User: How can a binder cover exposed aromatic rings while also satisfying the acidic and basic groups around them? That is the problem at this site on a non-homologous end-joining DNA ligase from Bacteroidota.

The target sequence is: MEIAGIKISHPDKIIFPDLGLTKGEMVEYYEKISEYMLPHLKNRPLTLLRFPDGIEAEGFHQKNVFDYFPDFISRVEVPTESGNKMQFYCDSLESLIYFANQGTVSFHTWLARQDRLNEPDKVVFDLDPPDNGDFEEVKESAQLIKKYLRKKGKKPQLMTTGKTGLHIWYPAQRVKTFDERRDVIKSMALELEEMYPELLTTEVRIENRENKIFLDYLRNAYGQTSVCPYSLRSNASAGVATPLEWSELSAIDSADHYTYQNIFRRLGQK

The starting 80-residue minibinder is: MKLRIEIKEPSEDKIVDLAQKFFKENLEEVKKLEGEPIGFGPKYEEDKTYILIYGDNAKKLGELFIKFLEKEKLEYKLVE

A model of the two together, with the target as the first chain:
């Protein structure tokens, strides 16, 4: 089995046991989704969540380049507190298939691009419900946050995470650093919590959330990542992080409404 | 399939530097390994640091890495 010039190792290995989904089928997913996914990956430093032996075994994160990486993998030098580290990004089908063949289930990107690492071009709010939370409350929260952001002059966009929550994000001009945006983003989250105190919390510790939806603004920081649109998730259903039009929100019943099994049916209906 | 190596005391940043040094110093031997692509990454649990090594080459890669750790005089424990 060969895809995009990459020889696929162990294509029959099971990655998602409940689905019987093989590594070969997961790599084919990334080939097929690539035209929708690559624009979201382009020029963004990347963290891979890898499960070489499937999602029920131990996985690990990888964000640094090692000397064995193929030359076609795009590299970016990232300043850190302890010095510069070599990281990577995905800007081609060949790179995407290489990473999928490494057993990557989930792709997570910076909110900034490789040419201006400290100046994000998007702001993300994550709506994270409590265990056994009502997804209708997550949908309600998303509508309230949409109205709030529009009043602030933003253009909010919606995405299911493919697991339990929703992302609401908006484009930003690359003129401020992550730190320069932090106080404003935090202020918006706290204002939303104050406006809807029975529904939303900004409390980070789960035990202090009082069964409310966690409005997570914390990934808006240098070196932090967010799940890439069209990435698979490491849940049993193989959920897909799915960009939605706001008009689609009423028709979904969970954050993993779209999965490996049905995402192409949705994309074909568009 | 997999090895799990506990490494004493290195910070996250030091683990990345250590891994880069390992692959640079052992690149010719690593390139000779056949089978599944290189599965090698840190895992942090309960204030402990592990290196997870996966794939067809996990035993050979693990042996190379352990020899490297001993050369660097770093404490380790093979867990799996």
């Amino acid at each position: 089995m060969e895809i995009a010039g990459i020889k696929i190792s162990h294509p029959d290995k099971i990655i998602f046991p409940d689905l019987g989904l093989t590594k070969g089928e997961m790599v084919e997913y990334y080939e097929k989704i690539s035209e929708y996914m690559l624009p979201h990956l382009k020029n963004r430093p990347l963290t891979l969540l890898r499960f070489p032996d499937g999602i029920e075994a131990e996985g690990f994160h990888q964000k640094n380049v090692f000397d064995y990486f193929p030359d076609f993998i795009s590299r970016v030098e990232v300043p850190t507190e302890s010095g510069n580290k070599m990281q990577f990004y995905c800007d081609s089908l060949e790179s995407l298939i290489y990473f999928a063949n490494q057993g990557t289930v989930s792709f997570h990107t910076w909110l900034a691009r490789q040419d201006r690492l400290n100046e994000p071009d998007k702001v993300v709010f994550d709506l994270d419900p409590p265990d056994n939370g009502d997804f209708e409350e997550v949908k309600e929260s998303a509508q309230l946050i949409k109205k709030y952001l529009r009043k602030k002059g933003k253009k909010p966009q919606l995405m299911t995470t493919g697991k339990t929550g929703l992302h609401i994000w908006y484009p930003a001009q690359r003129v401020k650093t992550f730190d320069e945006r932090r106080d404003v983003i935090k202020s918006m989250a706290l204002e939303l919590e104050e406006m809807y105190p029975e529904l939303l919390t900004t409390e980070v510790r789960i035990e202090n959330r009082e069964n409310k939806i966690f409005l997570d603004y914390l990934r808006n920081a240098y070196g932090q990542t967010s799940v890439c649109p069209y990435s698979l998730r490491s849940n049993a259903s193989a959920g897909v992080a799915t960009p939605l039009e706001w008009s689609e929100l009423s028709a979904i019943d969970s954050a993993d409404h779209y999965t490996y099994q049905n995402i192409f049916r949705r994309l074909g209906q568009k | 399939m997999k090895l799990r190596i506990e490494i004493k005391e290195p910070s996250e940043d030091k683990i990345v530097d250590l891994a880069q040094k390992f692959f640079k110093e052992n690149l010719e031997e690593v390139k000779k390994l056949e089978g599944e692509p290189i599965g090698f990454g840190p895992k942090y649990e309960e204030d402990k640091t592990y290196i997870l090594i996966y794939g067809d080459n996990a035993k050979k890669l693990g042996e190379l890495f352990i020899k490297f750790l001993e050369k660097e005089k770093l404490e380790y424990k093979l867990v799996e």

Advisor: The binder's first helix lies against target Phe66 and Tyr68, its strands face target Glu58, and its loops reach target Arg50, Pro52 and Phe60. Nothing here is measured in a lab: structures and outcomes alike are computer predictions. Each design is compared with the best so far, called the reference.

User: How would binding shift if the binder took on Ile38Asp?

Advisor: It would probably not shift, so the start remains the reference. This loop residue trades contact with target Tyr68 for a hydrogen bond to target His10, while its backbone still bonds to target Arg50. Binder Glu36 and Pro37 now meet the tyrosine, which may compensate.

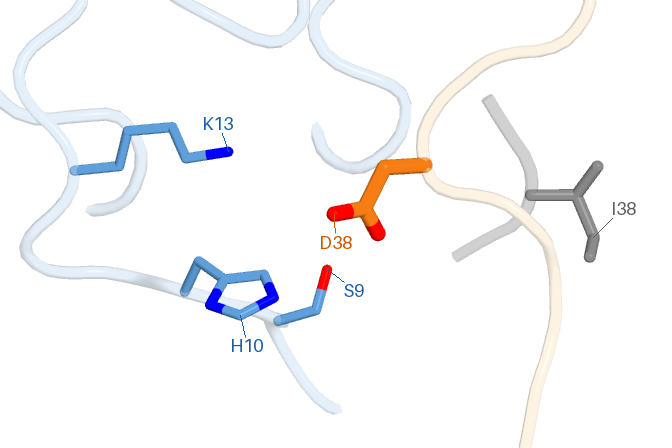
Ile38Asp near target Ser9, His10 and Lys13, with the old binder overlaid on the new pose, the old side chain gray, the new orange and target residues blue. These views use one predicted model apiece and draw its polar contacts as dashes; a bond that most other predictions lack is treated as absent in the text.

User: Is the design with Lys2Leu, Val30Leu, Glu36Leu and Ile38Leu a poorer binder than the reference?

Advisor: Yes, it is predicted to be far poorer and is dropped. Binder Lys2, on the first strand, loses its salt bridge to target Glu58, and loop residue Glu36 loses one to target Lys13. Binder Leu38 preserves the isoleucine's contacts, but helix positions 27 and 30 lose touch with target Tyr68. Leucine cannot pair with a charge, a plausible cost, though no substitution is isolated.

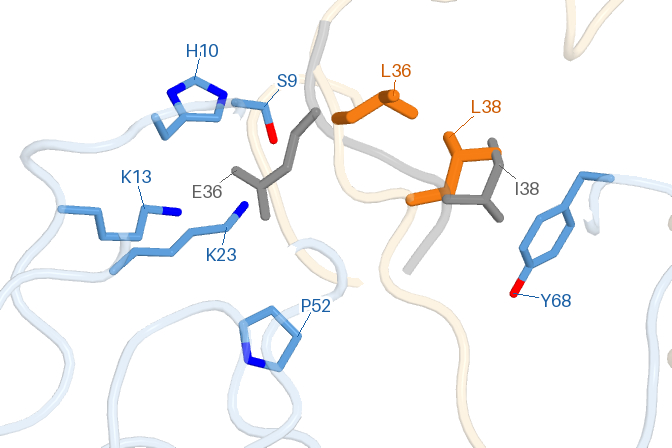
Glu36Leu and Ile38Leu with target His10, Lys13, Pro52 and Tyr68.

User: Explain what Gln20Val does to binding.

Advisor: It enhances predicted binding, and this design becomes the reference. On the first helix, valine gives up glutamine's hydrogen bond to the backbone of target Val65 but still rests against target Phe66. Binder Val30 also settles against target Tyr68. A compact nonpolar group may suit the phenylalanine ring better than a flexible amide.

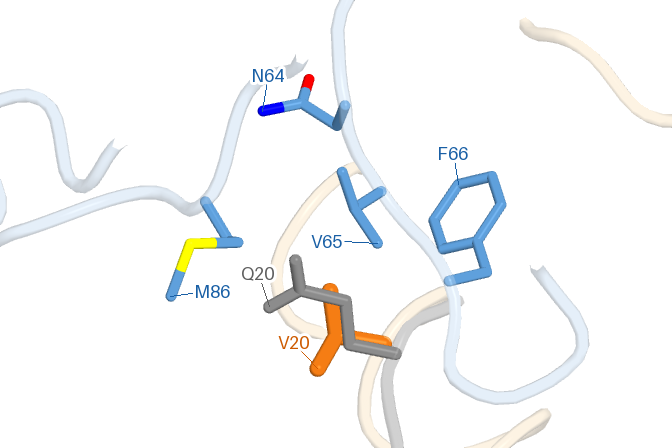
Gln20Val beside target Asn64, Val65, Phe66 and Met86.

User: Is binding diminished in the Lys43Thr design?

Advisor: Yes, predicted binding is diminished, so lysine stays. From the second strand, it lies along target Glu58 and forms a salt bridge with it. Threonine, short and neutral, only grazes target Glu58 and Gly59, suggesting that reach and positive charge matter here.

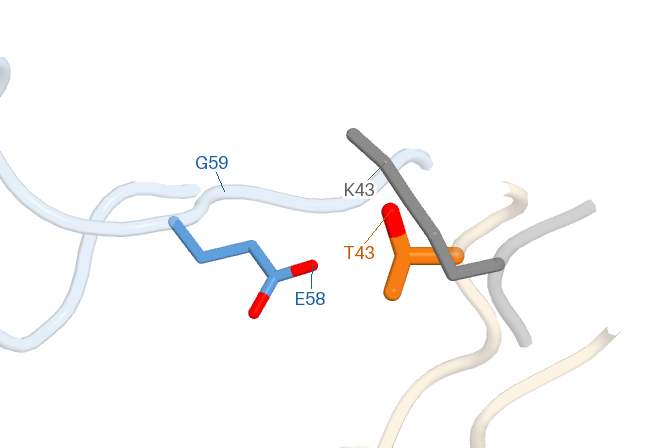
Lys43Thr with target Glu58 and Gly59.

User: How would binding shift with Gly39His?

Advisor: It would probably strengthen, and histidine joins Val20 in the reference. The loop glycine hardly reaches target Arg50 and Phe60. Histidine hydrogen-bonds to target Arg50 and the backbone of Gln102, and nestles against target Pro52 and Gln102. Its polar ring seems to fill unused space while satisfying nearby polar groups.

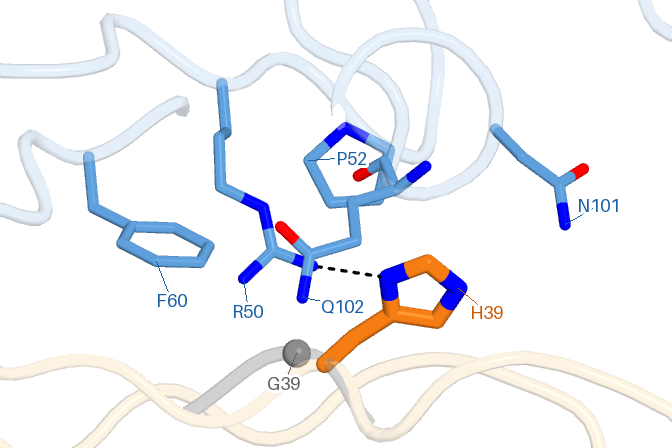
Gly39His among target Arg50, Pro52, Phe60, Asn101 and Gln102.

User: Do Asp13Asn, Phe23Leu, Leu27Gly and Val30Tyr together make a poorer binder?

Advisor: Yes, a far poorer one by prediction, so the reference stands. All lie on the binder's first helix. Asn13 loses aspartate's contacts with target Ser82 and Lys85, and Gly27 loses leucine's fit against target Asp67 and Tyr68. Binder Leu23 still meets target Phe66 and Tyr68, while binder Tyr30 adds hydrogen bonds to target Asp67 and the Tyr68 backbone. Glycine may also loosen the helix, but the effects cannot be separated.

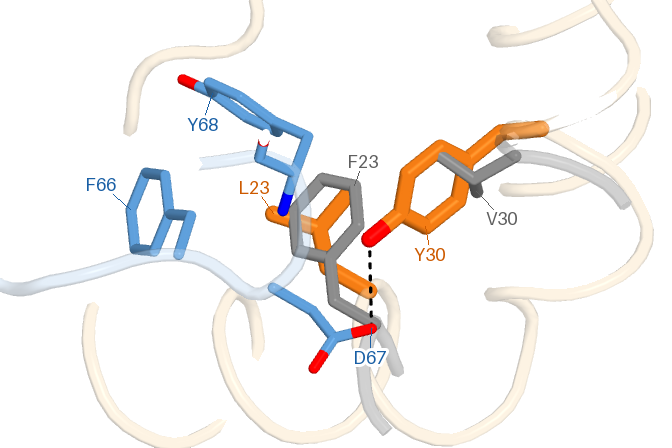
Phe23Leu and Val30Tyr facing target Phe66, Asp67 and Tyr68.

User: Explain what Leu18Ile does to binding.

Advisor: It leaves predicted binding unchanged and is not kept. Neither isomer makes a lasting target contact from this first-helix position.

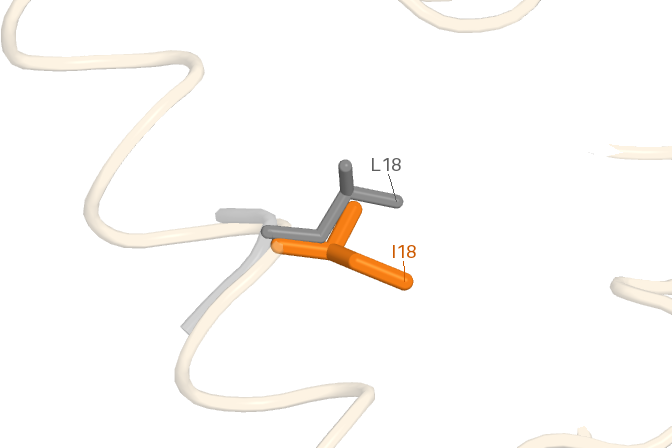
Leu18Ile, with no target residue near enough to draw.

User: Is binding diminished in the Ile51Val design?

Advisor: No, it is expected to be undiminished, though no better, so isoleucine stays. Trimming this third-strand side chain removes nothing from the interface, since neither residue engages the target.

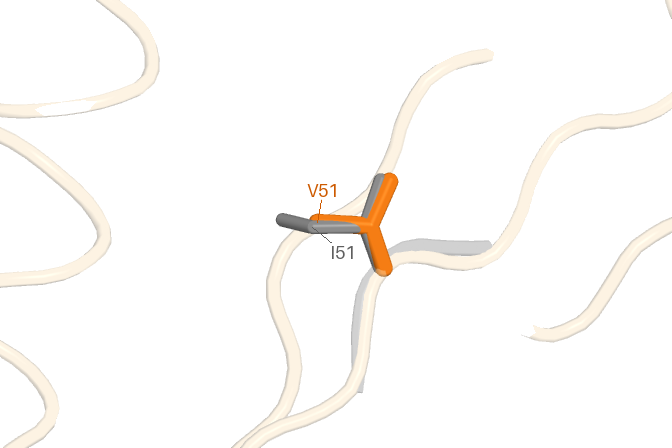
Ile51Val, with no target residue in drawing range.

User: How would binding shift if the binder took on Lys8Phe?

Advisor: It would probably not shift, and lysine is retained. Neither side chain at this loop position finds a consistent target partner. Binder His39 loses its bond to the backbone of target Gln102, at no apparent cost.

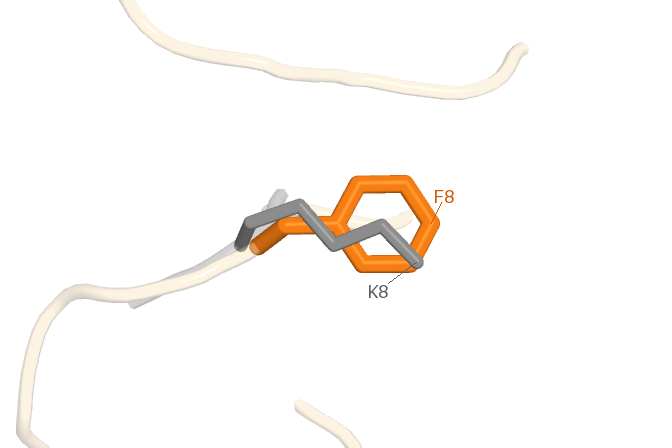
Lys8Phe, with no target residue close enough to show.

User: Is the design with Arg4Lys, Glu9Asn, Pro10Ala and Thr49Ala a poorer binder?

Advisor: No, it is predicted to be a better one, and all four enter the reference. On the first strand, lysine keeps arginine's salt bridge to target Glu58. Binder loop positions 9 and 10 and third-strand position 49 have no regular target contact before or after. The contacts do not explain the gain, and no single substitution can take credit.

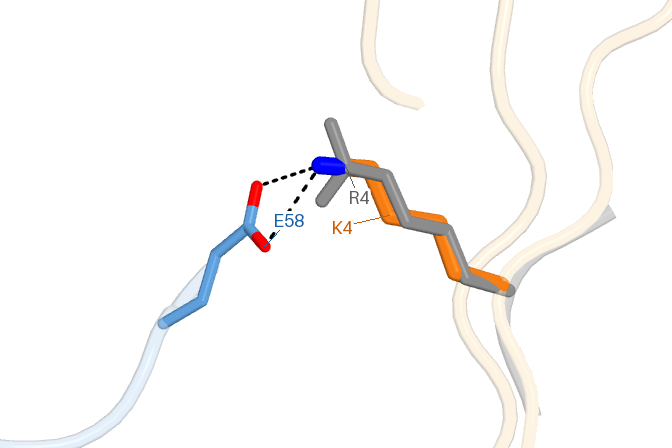
Arg4Lys beside target Glu58.

User: Explain what Leu27Gly, Ile38Asp, His39Ser and Tyr54Lys do together.

Advisor: They greatly impair predicted binding and are discarded. In the binder's helix, Gly27 abandons target Asp67 and Tyr68. In its loops, Asp38 keeps isoleucine's contacts, but Ser39 loses histidine's bond to target Arg50 and its fit against target Pro52 and Gln102. Binder Lys54 still bonds to the backbone of target Glu58 but no longer covers target Pro52 and Phe60. Uncovering several patches at once probably accounts for the drop.

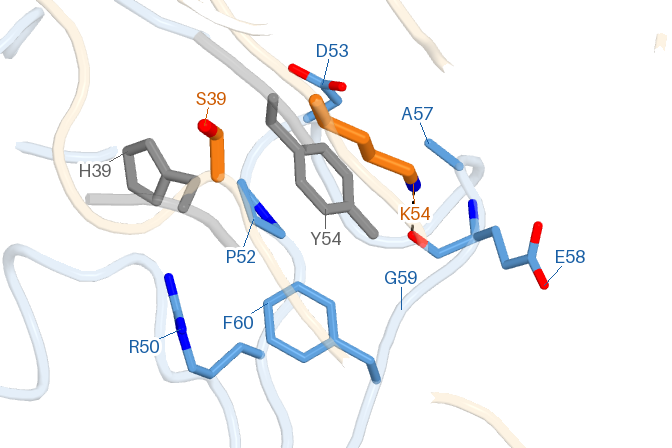
Tyr54Lys and His39Ser near target Arg50, Pro52, Asp53, Glu58 and Phe60.

User: Is binding diminished with Tyr54Phe alone?

Advisor: No, computed binding is about the same, and tyrosine stays. Removing the hydroxyl costs the hydrogen bond to the backbone of target Glu58, but the ring still covers target Pro52 and Phe60, and binder Leu52 gains contact with the latter. That hydrogen bond appears dispensable.

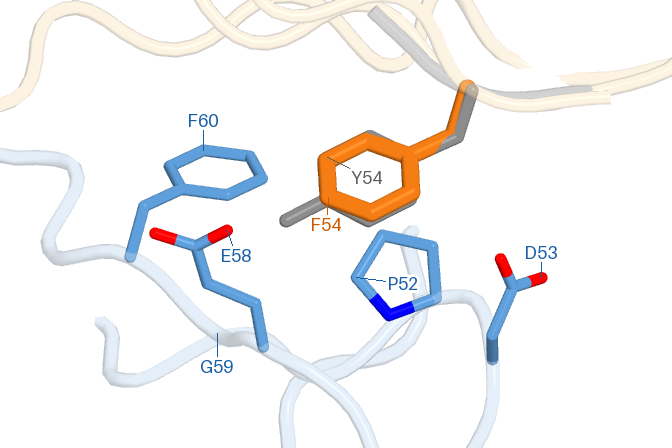
Tyr54Phe with target Pro52, Asp53, Glu58, Gly59 and Phe60.

User: How would binding shift with Tyr54Arg?

Advisor: It would probably hold level, leaving the reference as it is. Arginine keeps contact with target Pro52 and forms a salt bridge with target Asp53, giving up tyrosine's links to target Phe60 and Glu58. Binder Leu52 now leans on that phenylalanine. The new contacts may offset the loss of the ring.

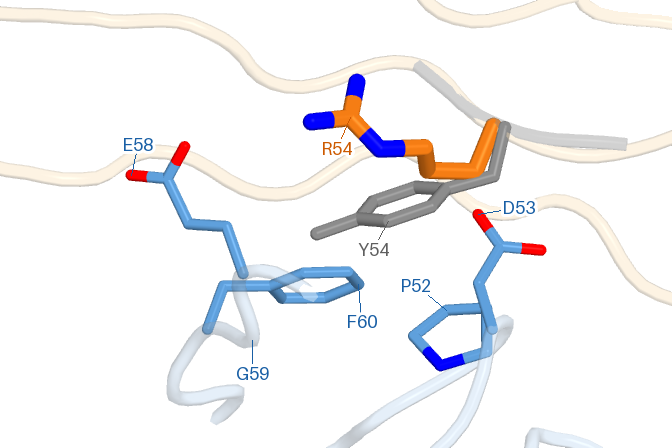
Tyr54Arg with target Pro52, Asp53, Glu58, Gly59 and Phe60.

User: Is the Asp17Glu design a poorer binder than the reference?

Advisor: No, it is modelled as an equivalent binder and is not adopted. Either acid forms a salt bridge from the first helix to target Lys85, so this pairing seems to tolerate the extra length.

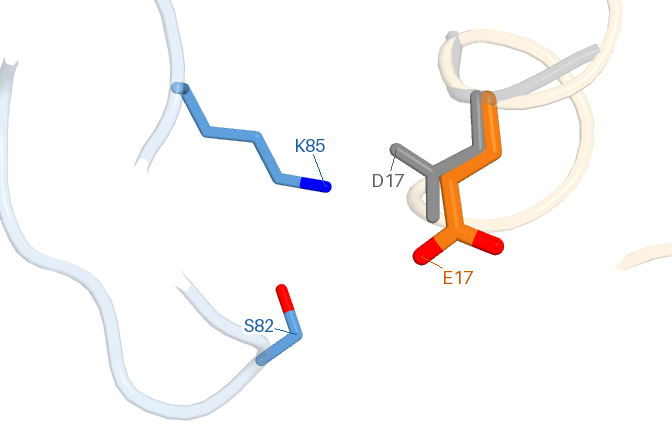
Asp17Glu near target Ser82 and Lys85.

User: Explain what Gly41Tyr does to binding.

Advisor: It impairs predicted binding, so glycine remains. On the second strand, glycine only brushes target Phe60, whereas tyrosine hydrogen-bonds to target Arg50 and presses against it, Pro52 and Phe60. However, binder Lys4 loses its salt bridge to target Glu58, binder His39 its contact with target Gln102, and binder Lys43 its bond to the backbone of target Gly59. The bulky ring may displace more useful interactions than it adds.

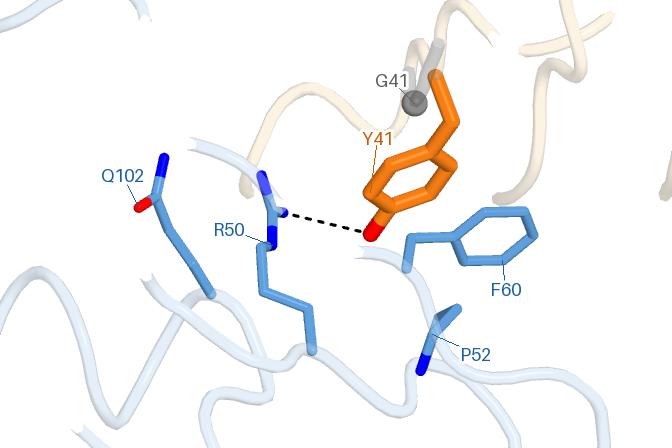
Gly41Tyr among target Arg50, Pro52, Phe60 and Gln102.

User: Which design is best overall?

Advisor: The one carrying Arg4Lys, Glu9Asn, Pro10Ala, Gln20Val, Gly39His and Thr49Ala. It is predicted to bind far better than the start, and its interface is modelled with confidence.

Its sequence is: MKLKIEIKNASEDKIVDLAVKFFKENLEEVKKLEGEPIHFGPKYEEDKAYILIYGDNAKKLGELFIKFLEKEKLEYKLVE

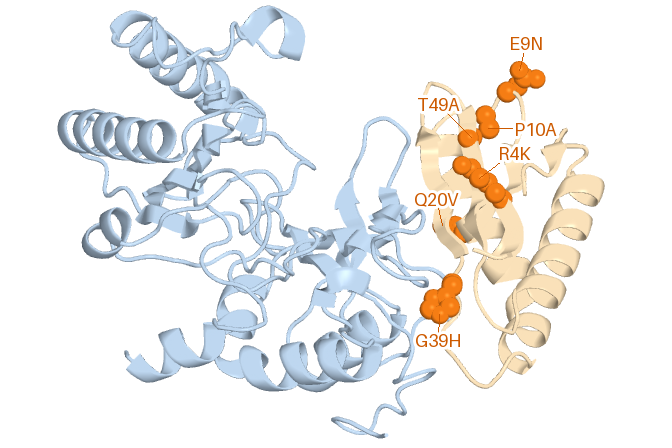
The whole final complex, with the target pale blue, the binder pale orange and side chains that differ from the start as orange spheres.

User: What does this target want from a binder?

Advisor: The predictions favor a nonpolar helix face, with binder Ala19, Val20, Phe23 and Leu27 covering target Phe66 and Tyr68, although only position 20 is tested alone. They also favor histidine at binder position 39, bonding to target Arg50 beside Pro52 and Gln102, and a long positive side chain at 43 facing target Glu58, which binder Lys4 also pairs with.

Other binder positions allow a choice: either acid at 17, isoleucine or aspartate at 38, where the backbone bonds to target Arg50, and tyrosine, phenylalanine or arginine at 54, against target Pro52.

The predictions disfavor threonine at binder position 43 and tyrosine's bulk at 41. Less certainly, because the substitutions come in groups, they argue against replacing salt-bridging residues with leucine or shrinking the side chains at 27 and 39. An added contact should be weighed against those it may displace.